The starting design is a 114-residue nanobody that sits against a largely helical face of a bacterial KTSC domain-containing protein. All structures and binding effects described here come from computation, not experiment.

Target sequence: MPVQQIRGSSAIERVAYNPLSRELSVWFSGRRRYIYSDVPAEIYQSLCEAGSAGRFVNSAVRGRFDCRADPPRRRYPD

Starting nanobody, numbered sequentially rather than by an antibody scheme: DVQLQESGGGLVQAGGSLRLSCAASGSISSFVLVGWWRQAPGKEREFVARILKNDGPALADSVKGRFTISIDSAENTLALQMNRLKPEDTAVYYCFAFDTRSYWGQGTQVTVSS

Structure prediction before any mutation:
């Protein structure tokens, strides 16, 4: 299970990609992750070569793939 | 739909150079990401180089200093300049473009003889 630690950006702490499910996980500051669905492996591979993971995700990932939070976000926390 | 067509592949001796081009039926600068992947016999397809809109190029470590990626807006093409070629660079090279969908070319063979 490959996990890439992201350094230098407070926006993204780490990323991981599951090539079988094609899900890209992104951890922003805090314990919540966001899971992007149907992400091509090529996008993950390109992200791993980015100088700024935050800029890459904002440009190439955010808003282009269905996304869910894990754990799910609620209006009133449990 | 966008179509991508590679050209410029061929046989070259080690130490030589080749320039690959990828023509797009739509505006190449409109994509969020354009780049090159390659697949050698018996290996999985691997990243070579890409240009991210508004952020510029990145190259795989194995080709840094030898390969250069660029967009020619006037010709509407993506280019890969490959210098100091090695036998290990032998592969089919694929043009790739992405906005919300992925687009691939058919590939062009690059063979580097020792």
């Amino acid at each position: 299970m490959p996990v890439q630690q992201i350094r230098g950006s407070s926006a993204i702490e780490r990323v991981a990609y599951n090539p079988l499910s094609r899900e890209l996980s992104v951890w922003f500051s805090g314990r919540r992750r966001y899971i992007y669905s149907d992400v091509p492996a090529e996008i993950y591979q390109s992200l791993c070569e980015a100088g700024s993971a935050g800029r890459f995700v904002n440009s190439a990932v955010r808003g282009r793939f269905d996304c869910r939070a894990d754990p799910p976000r609620r209006r009133y926390p449990d | 739909d966008v179509q991508l067509q590679e050209s410029g592949g061929g046989l070259v001796q080690a130490g030589g150079s080749l320039r690959l081009s990828c023509a797009a039926s739509g505006s190449i600068s409109s994509f969020v990401l354009v780049g090159w992947w390659r697949q050698a016999p018996g290996k999985e397809r691997e990243f070579v180089a890409r240009i991210l809109k508004n952020d510029g190029p990145a190259l795989a470590d194995s080709v840094k200093g030898r390969f250069t990626i660029s967009i020619d807006s006037a010709e509407n093409t993506l280019a890969l300049q490959m210098n100091r070629l090695k036998p290990e660079d032998t592969a089919v090279y694929y043009c790739f473009a992405f906005d919300t969908r992925s687009y691939w070319g058919q590939g062009t063979q690059v063979t580097v003889s020792s």

The nanobody's framework takes part alongside its CDR loops. Its W37, F96 and W104 gather around target E42, and F47 lies against target E49. Binder L33, R50 and L52 meet target F56, while binder F98 covers target I43 and F65. Each trial alters the template, the best design so far.

## Trial 1: R50Y, D55V, T100N

These replacements together are predicted to improve binding. In CDR2, R50 hydrogen-bonds to target S46 and touches F56; tyrosine lies against both and bonds to the S46 backbone. V55 gives up a salt bridge with target R55, and CDR3 position 100 only grazes target R64 before and after. The aromatic ring may suit this patch, though the trial cannot apportion credit. The variant becomes the template.

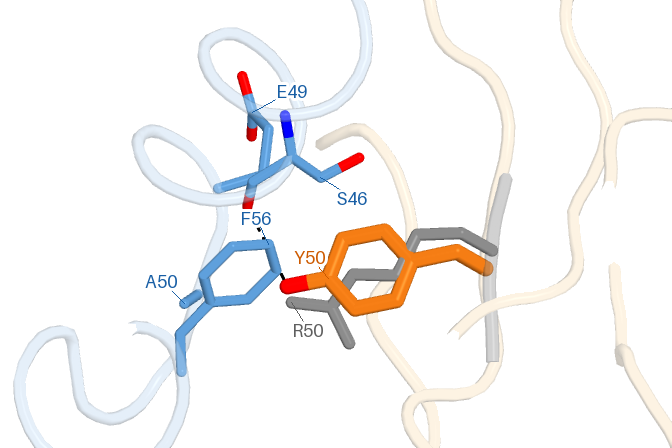
R50Y beside target S46, E49, A50 and F56, with the old side chain gray, the new one orange and target residues blue. Each close-up shows one of several predicted models, with close polar atoms joined by dashes; a bond that most other predictions lack is treated as absent in the text.

## Trial 2: S102N

This CDR3 replacement brings a large predicted loss. Serine only brushes target P40, whereas asparagine rests against it and hydrogen-bonds to target E42. The added contacts do not explain the outcome, and S102 stays.

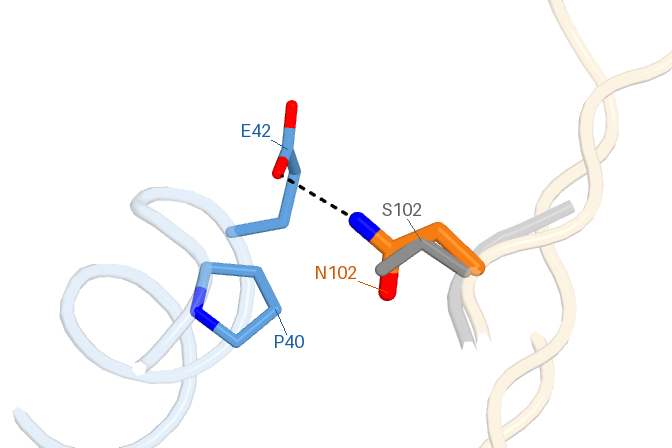
S102N near target P40 and E42.

## Trial 3: L52R, F98L, D99N

The variant comes out far behind in the prediction and cannot be placed reliably. In the template, L52 touches target F56 and S59, F98 covers I43 and F65, and the D99 backbone bonds to target R64. Putting a charge on one nonpolar patch and shrinking the cover of another could both be costly.

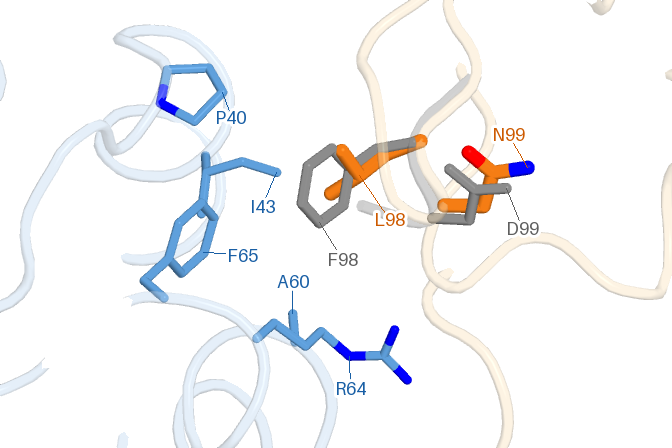
F98L and D99N, laid onto the earlier pose, with target P40, I43, A60, R64 and F65.

## Trial 4: Y50R, N54G, N100K

This set is predicted to diminish binding sharply. Arginine hydrogen-bonds to target S46 and still meets F56, but lacks tyrosine's close fit against S46. CDR2 position 54 remains marginal to target R55, and K100 loses a faint contact with target R64. Position 50 is the likeliest cause, so the template keeps its tyrosine.

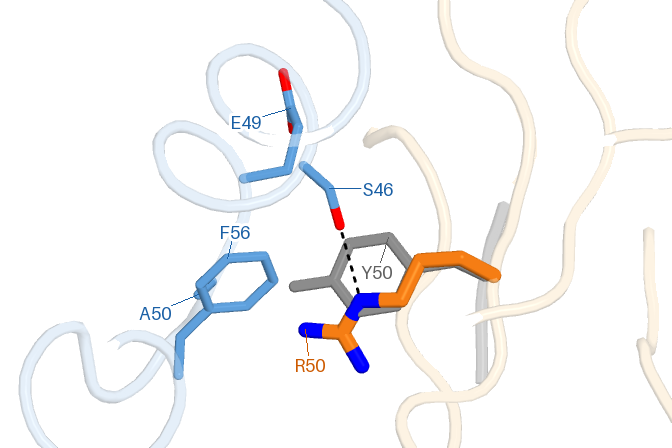
Y50R with target S46, E49, A50 and F56.

## Trial 5: A58G

A predicted gain follows this CDR2 replacement. Alanine skims target E49, and glycine makes no lasting contact. Elsewhere, Y50 settles against target A50, the hydrogen bonds from Y50 to target S46 and from D99 to target R64 disappear, and binder D61 nears the like-charged target E49. Glycine's flexibility may allow a better seating, but these mixed changes give no clear explanation. G58 joins the template.

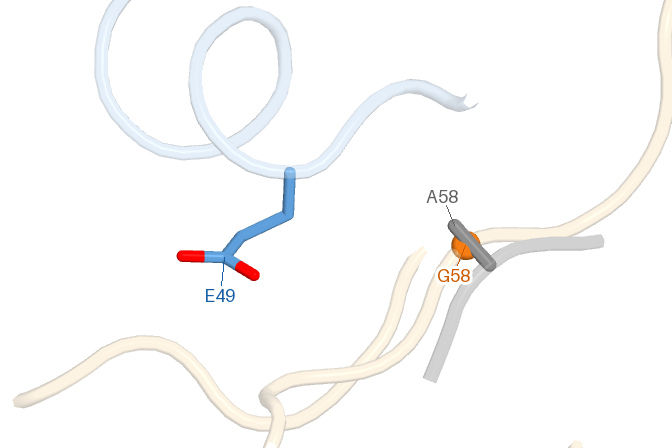
A58G beside target E49.

## Trial 6: L33F, L52I, S102R

The combination is predicted to be very harmful, and its position on the target is uncertain. Template L33, in CDR1, fits against target I43 and F56, and L52 against F56, S59 and A60. A bulkier ring or an altered branch point may spoil that fit, while arginine adds bulk near target P40.

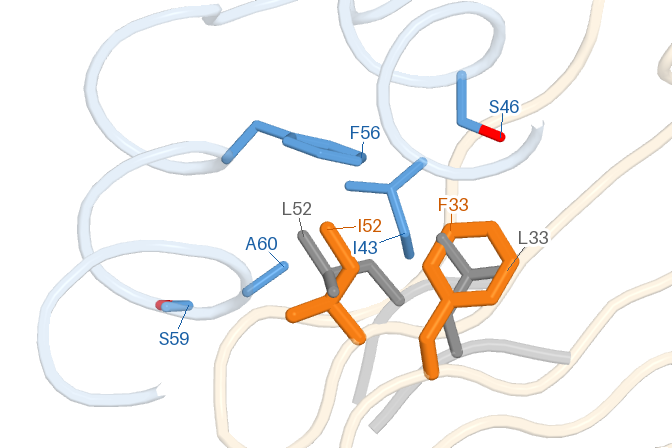
L52I and L33F with target I43, S46, F56, S59 and A60.

## Trial 7: Y50K, L59Y, S102N

These replacements are predicted to impair binding severely, leaving no dependable model of the complex. Lysine removes the ring lying on target S46, A50 and F56, while tyrosine enlarges a CDR2 residue that hardly reaches target E49. S102N, already unfavorable alone, could account for much of the loss.

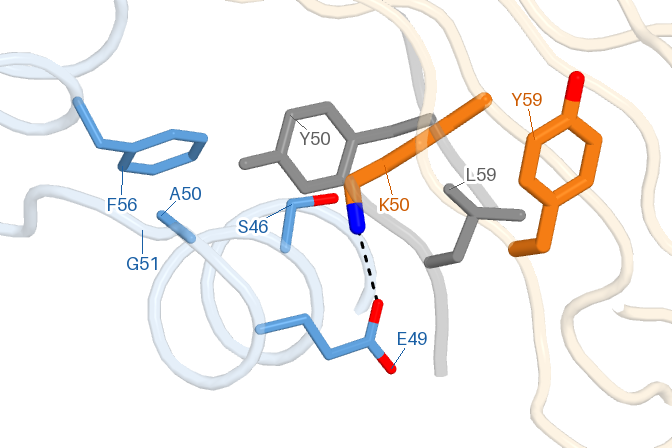
Y50K and L59Y with target S46, E49, A50, G51 and F56.

## Trial 8: L59W, F96G

The pair gives a large predicted loss, with no trustworthy binding arrangement. Glycine strips away the CDR3 ring that rests on target E42, plausibly leaving a gap. Bulky tryptophan near target E49 may also contribute.

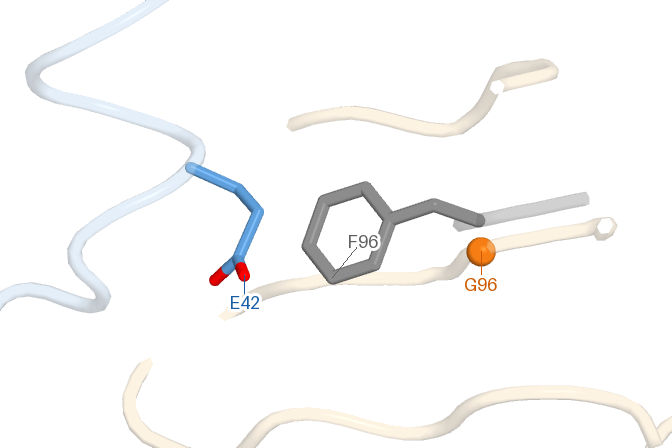
F96G beside target E42.

## Trial 9: L52I, N54R, F98I

Here the variant falls far behind in the prediction, and its placement is unresolved. Template F98 spans target P40, I43 and F65, a nonpolar surface that isoleucine may be too small to cover. L52I also reshapes a contact with target F56, and N54R brings positive charge near target R55.

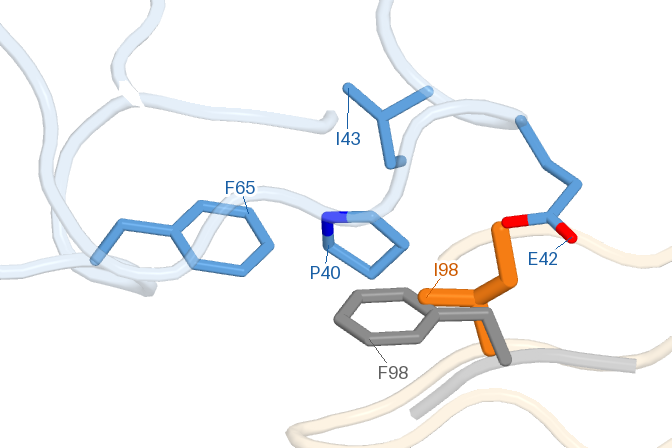
F98I with target P40, E42, I43 and F65.

## Trial 10: L33Y, F98V, S102N

Binding is predicted to diminish greatly, and no reliable complex emerges. Tyrosine may crowd target I43 and F56, where leucine fits, and valine offers target F65 much less surface than phenylalanine. With S102N also present, neither effect can be isolated.

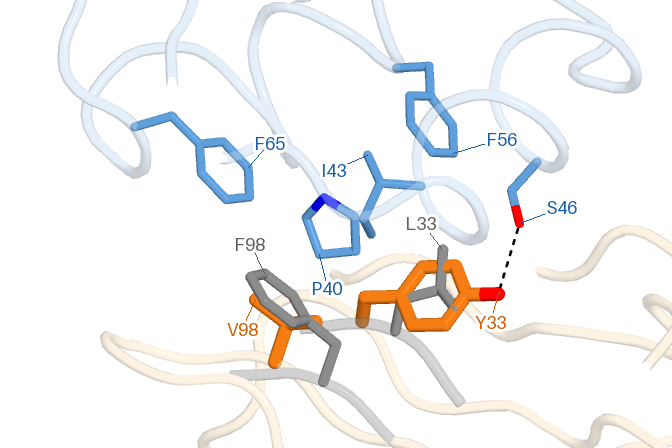
L33Y and F98V with target P40, I43, S46, F56 and F65.

## Trial 11: N54L, L59V, F98L

This set is predicted to be strongly harmful, again without a well-defined placement. Template N54 and L59 only skirt target R55 and E49, so suspicion falls on losing the ring over target P40, I43 and F65. Hydrophobicity alone may not suffice at position 98.

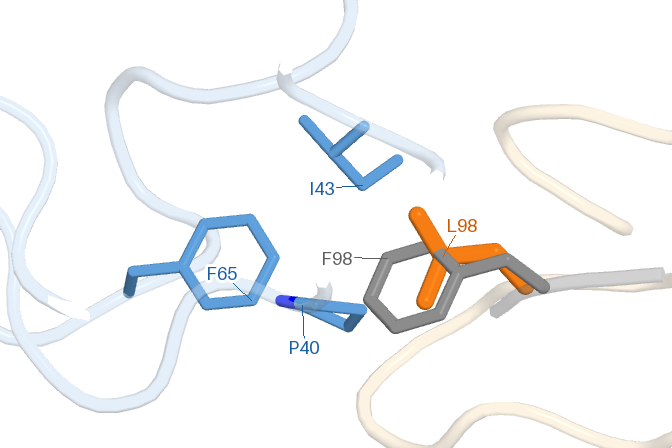
F98L with target P40, I43 and F65.

## Trial 12: Y50R

On its own, the return to arginine is predicted to impair binding markedly. It hydrogen-bonds to target S46 and keeps touching F56, but loses tyrosine's snug contact with S46 and A50. Binder F47 now meets target S46, and D61 no longer sits close to target E49, yet neither compensates. This isolated comparison suggests that a flat ring across the patch matters more than a hydrogen bond.

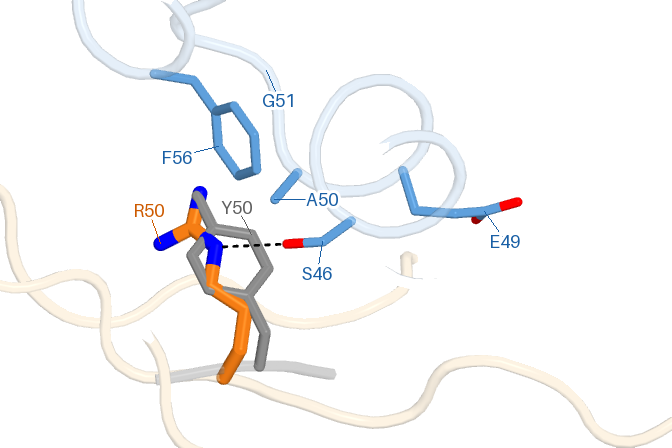
Y50R with target S46, E49, A50, G51 and F56.

## Trial 13: L33P, Y50G

A steep predicted loss results, and the nanobody cannot be positioned with confidence. Both template side chains lean on target F56. Glycine removes one entirely, while proline shortens the other and may distort the CDR1 backbone.

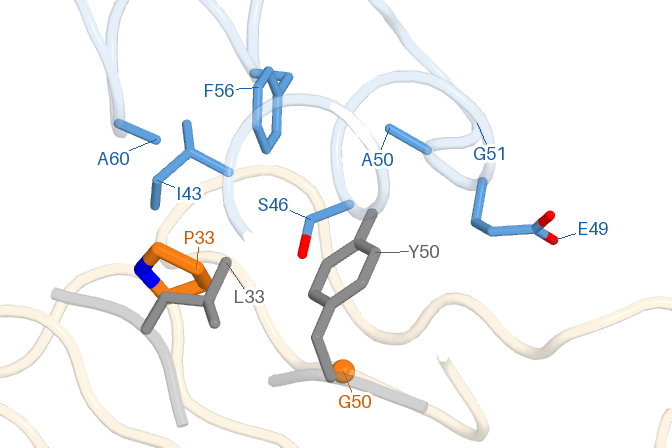
L33P and Y50G with target I43, S46, E49, A50, G51, F56 and A60.

## Trial 14: Y50R, L52I, N100S

The variant comes out well behind in the prediction. Arginine touches and bonds to target S46 but no longer rests on A50 or F56. I52 retains target F56 while losing S59 and A60, and position 100 stays clear of the target. Thinner coverage around F56 probably explains the result.

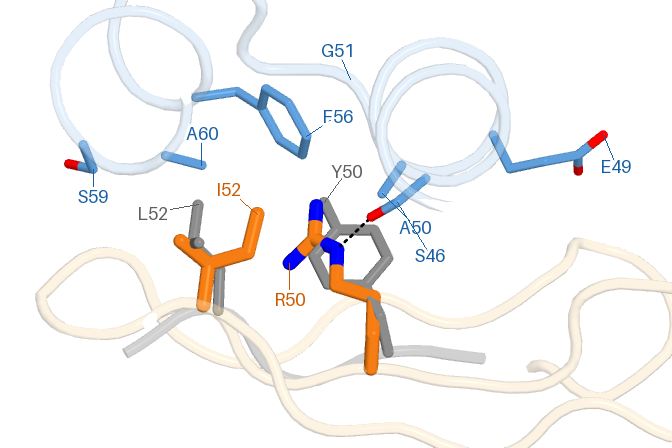
Y50R and L52I with target S46, E49, A50, G51, F56, S59 and A60.

## Trial 15: L33A, L59N

These replacements are predicted to be highly harmful, and the binding geometry becomes uncertain. Alanine is probably too short to bridge target I43 and F56 as leucine does. Binder L59 has little target contact to lose, though it might support its own loop.

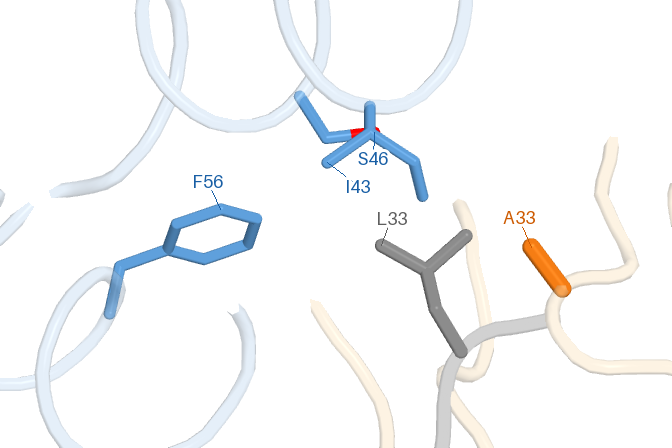
L33A with target I43, S46 and F56.

## Trial 16: F31L, F96Y

This pair is predicted to boost binding. CDR1 position 31 has no persistent target contact with either side chain, and Y96 rests on target E42 as phenylalanine does. A hydroxyl may suit that acidic neighbor, but no new hydrogen bond appears, and the contacts leave the gain unexplained. Both replacements enter the template.

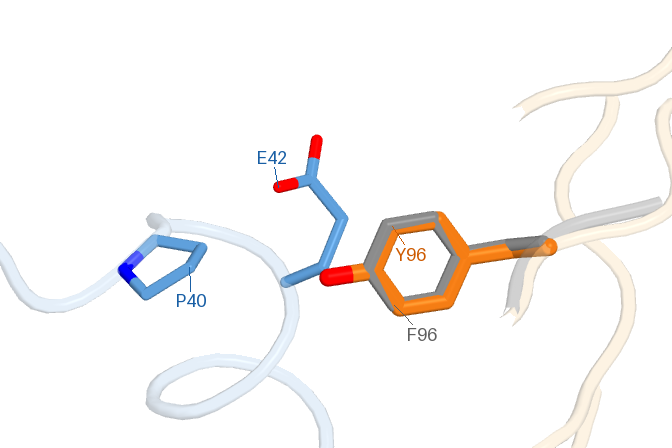
F96Y near target P40 and E42.

## Trial 17: Y50E, Y96T, F98L

The prediction is a large loss, with no credible placement. The set removes the rings lying on target F56, E42 and F65, and glutamate brings negative charge near target E49. Any of these changes could contribute, and the template stands.

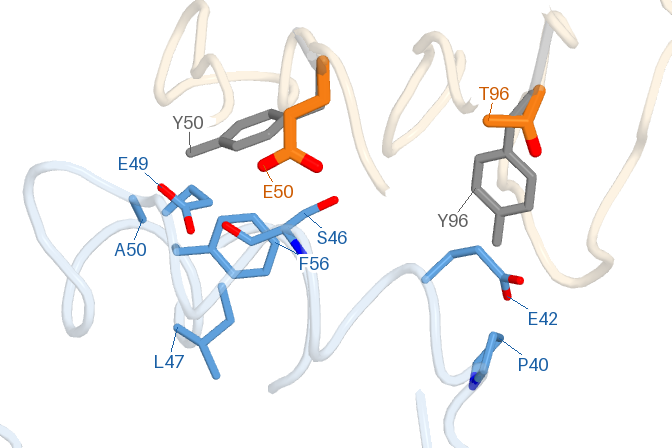
Y50E and Y96T, laid onto the earlier pose, with target P40, E42, S46, L47, E49, A50 and F56.

## The resulting design

The best design is that of trial 16, carrying F31L, R50Y, D55V, A58G, F96Y and T100N. It comes out far ahead of the start in the prediction, with a confidently modelled interface.

Final sequence: DVQLQESGGGLVQAGGSLRLSCAASGSISSLVLVGWWRQAPGKEREFVAYILKNVGPGLADSVKGRFTISIDSAENTLALQMNRLKPEDTAVYYCYAFDNRSYWGQGTQVTVSS

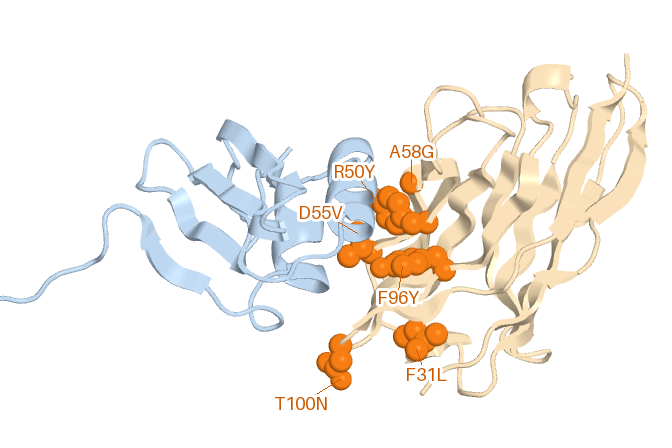
The final complex, with the target pale blue, the binder pale orange and side chains that differ from the start as orange spheres.

## What this target wants

The predictions favor broad, well-fitted side chains across this face. The clearest case is tyrosine at binder position 50, over target S46, A50 and F56. Leucines at 33 and 52 complete the cover of F56, and phenylalanine at 98 spans target P40, I43 and F65, although these positions change only in combination with others. Target E42 is best met by an aromatic residue at 96, alongside the framework's W37 and W104. Glycine is favored over alanine at 58.

The predictions disfavor arginine at 50, asparagine at 102, and combinations that shrink, enlarge or add charge to the central nonpolar side chains. Polar contacts are a poor guide here: the best design does without the salt bridge to target R55, while variants that gain a hydrogen bond can still suffer a large predicted loss.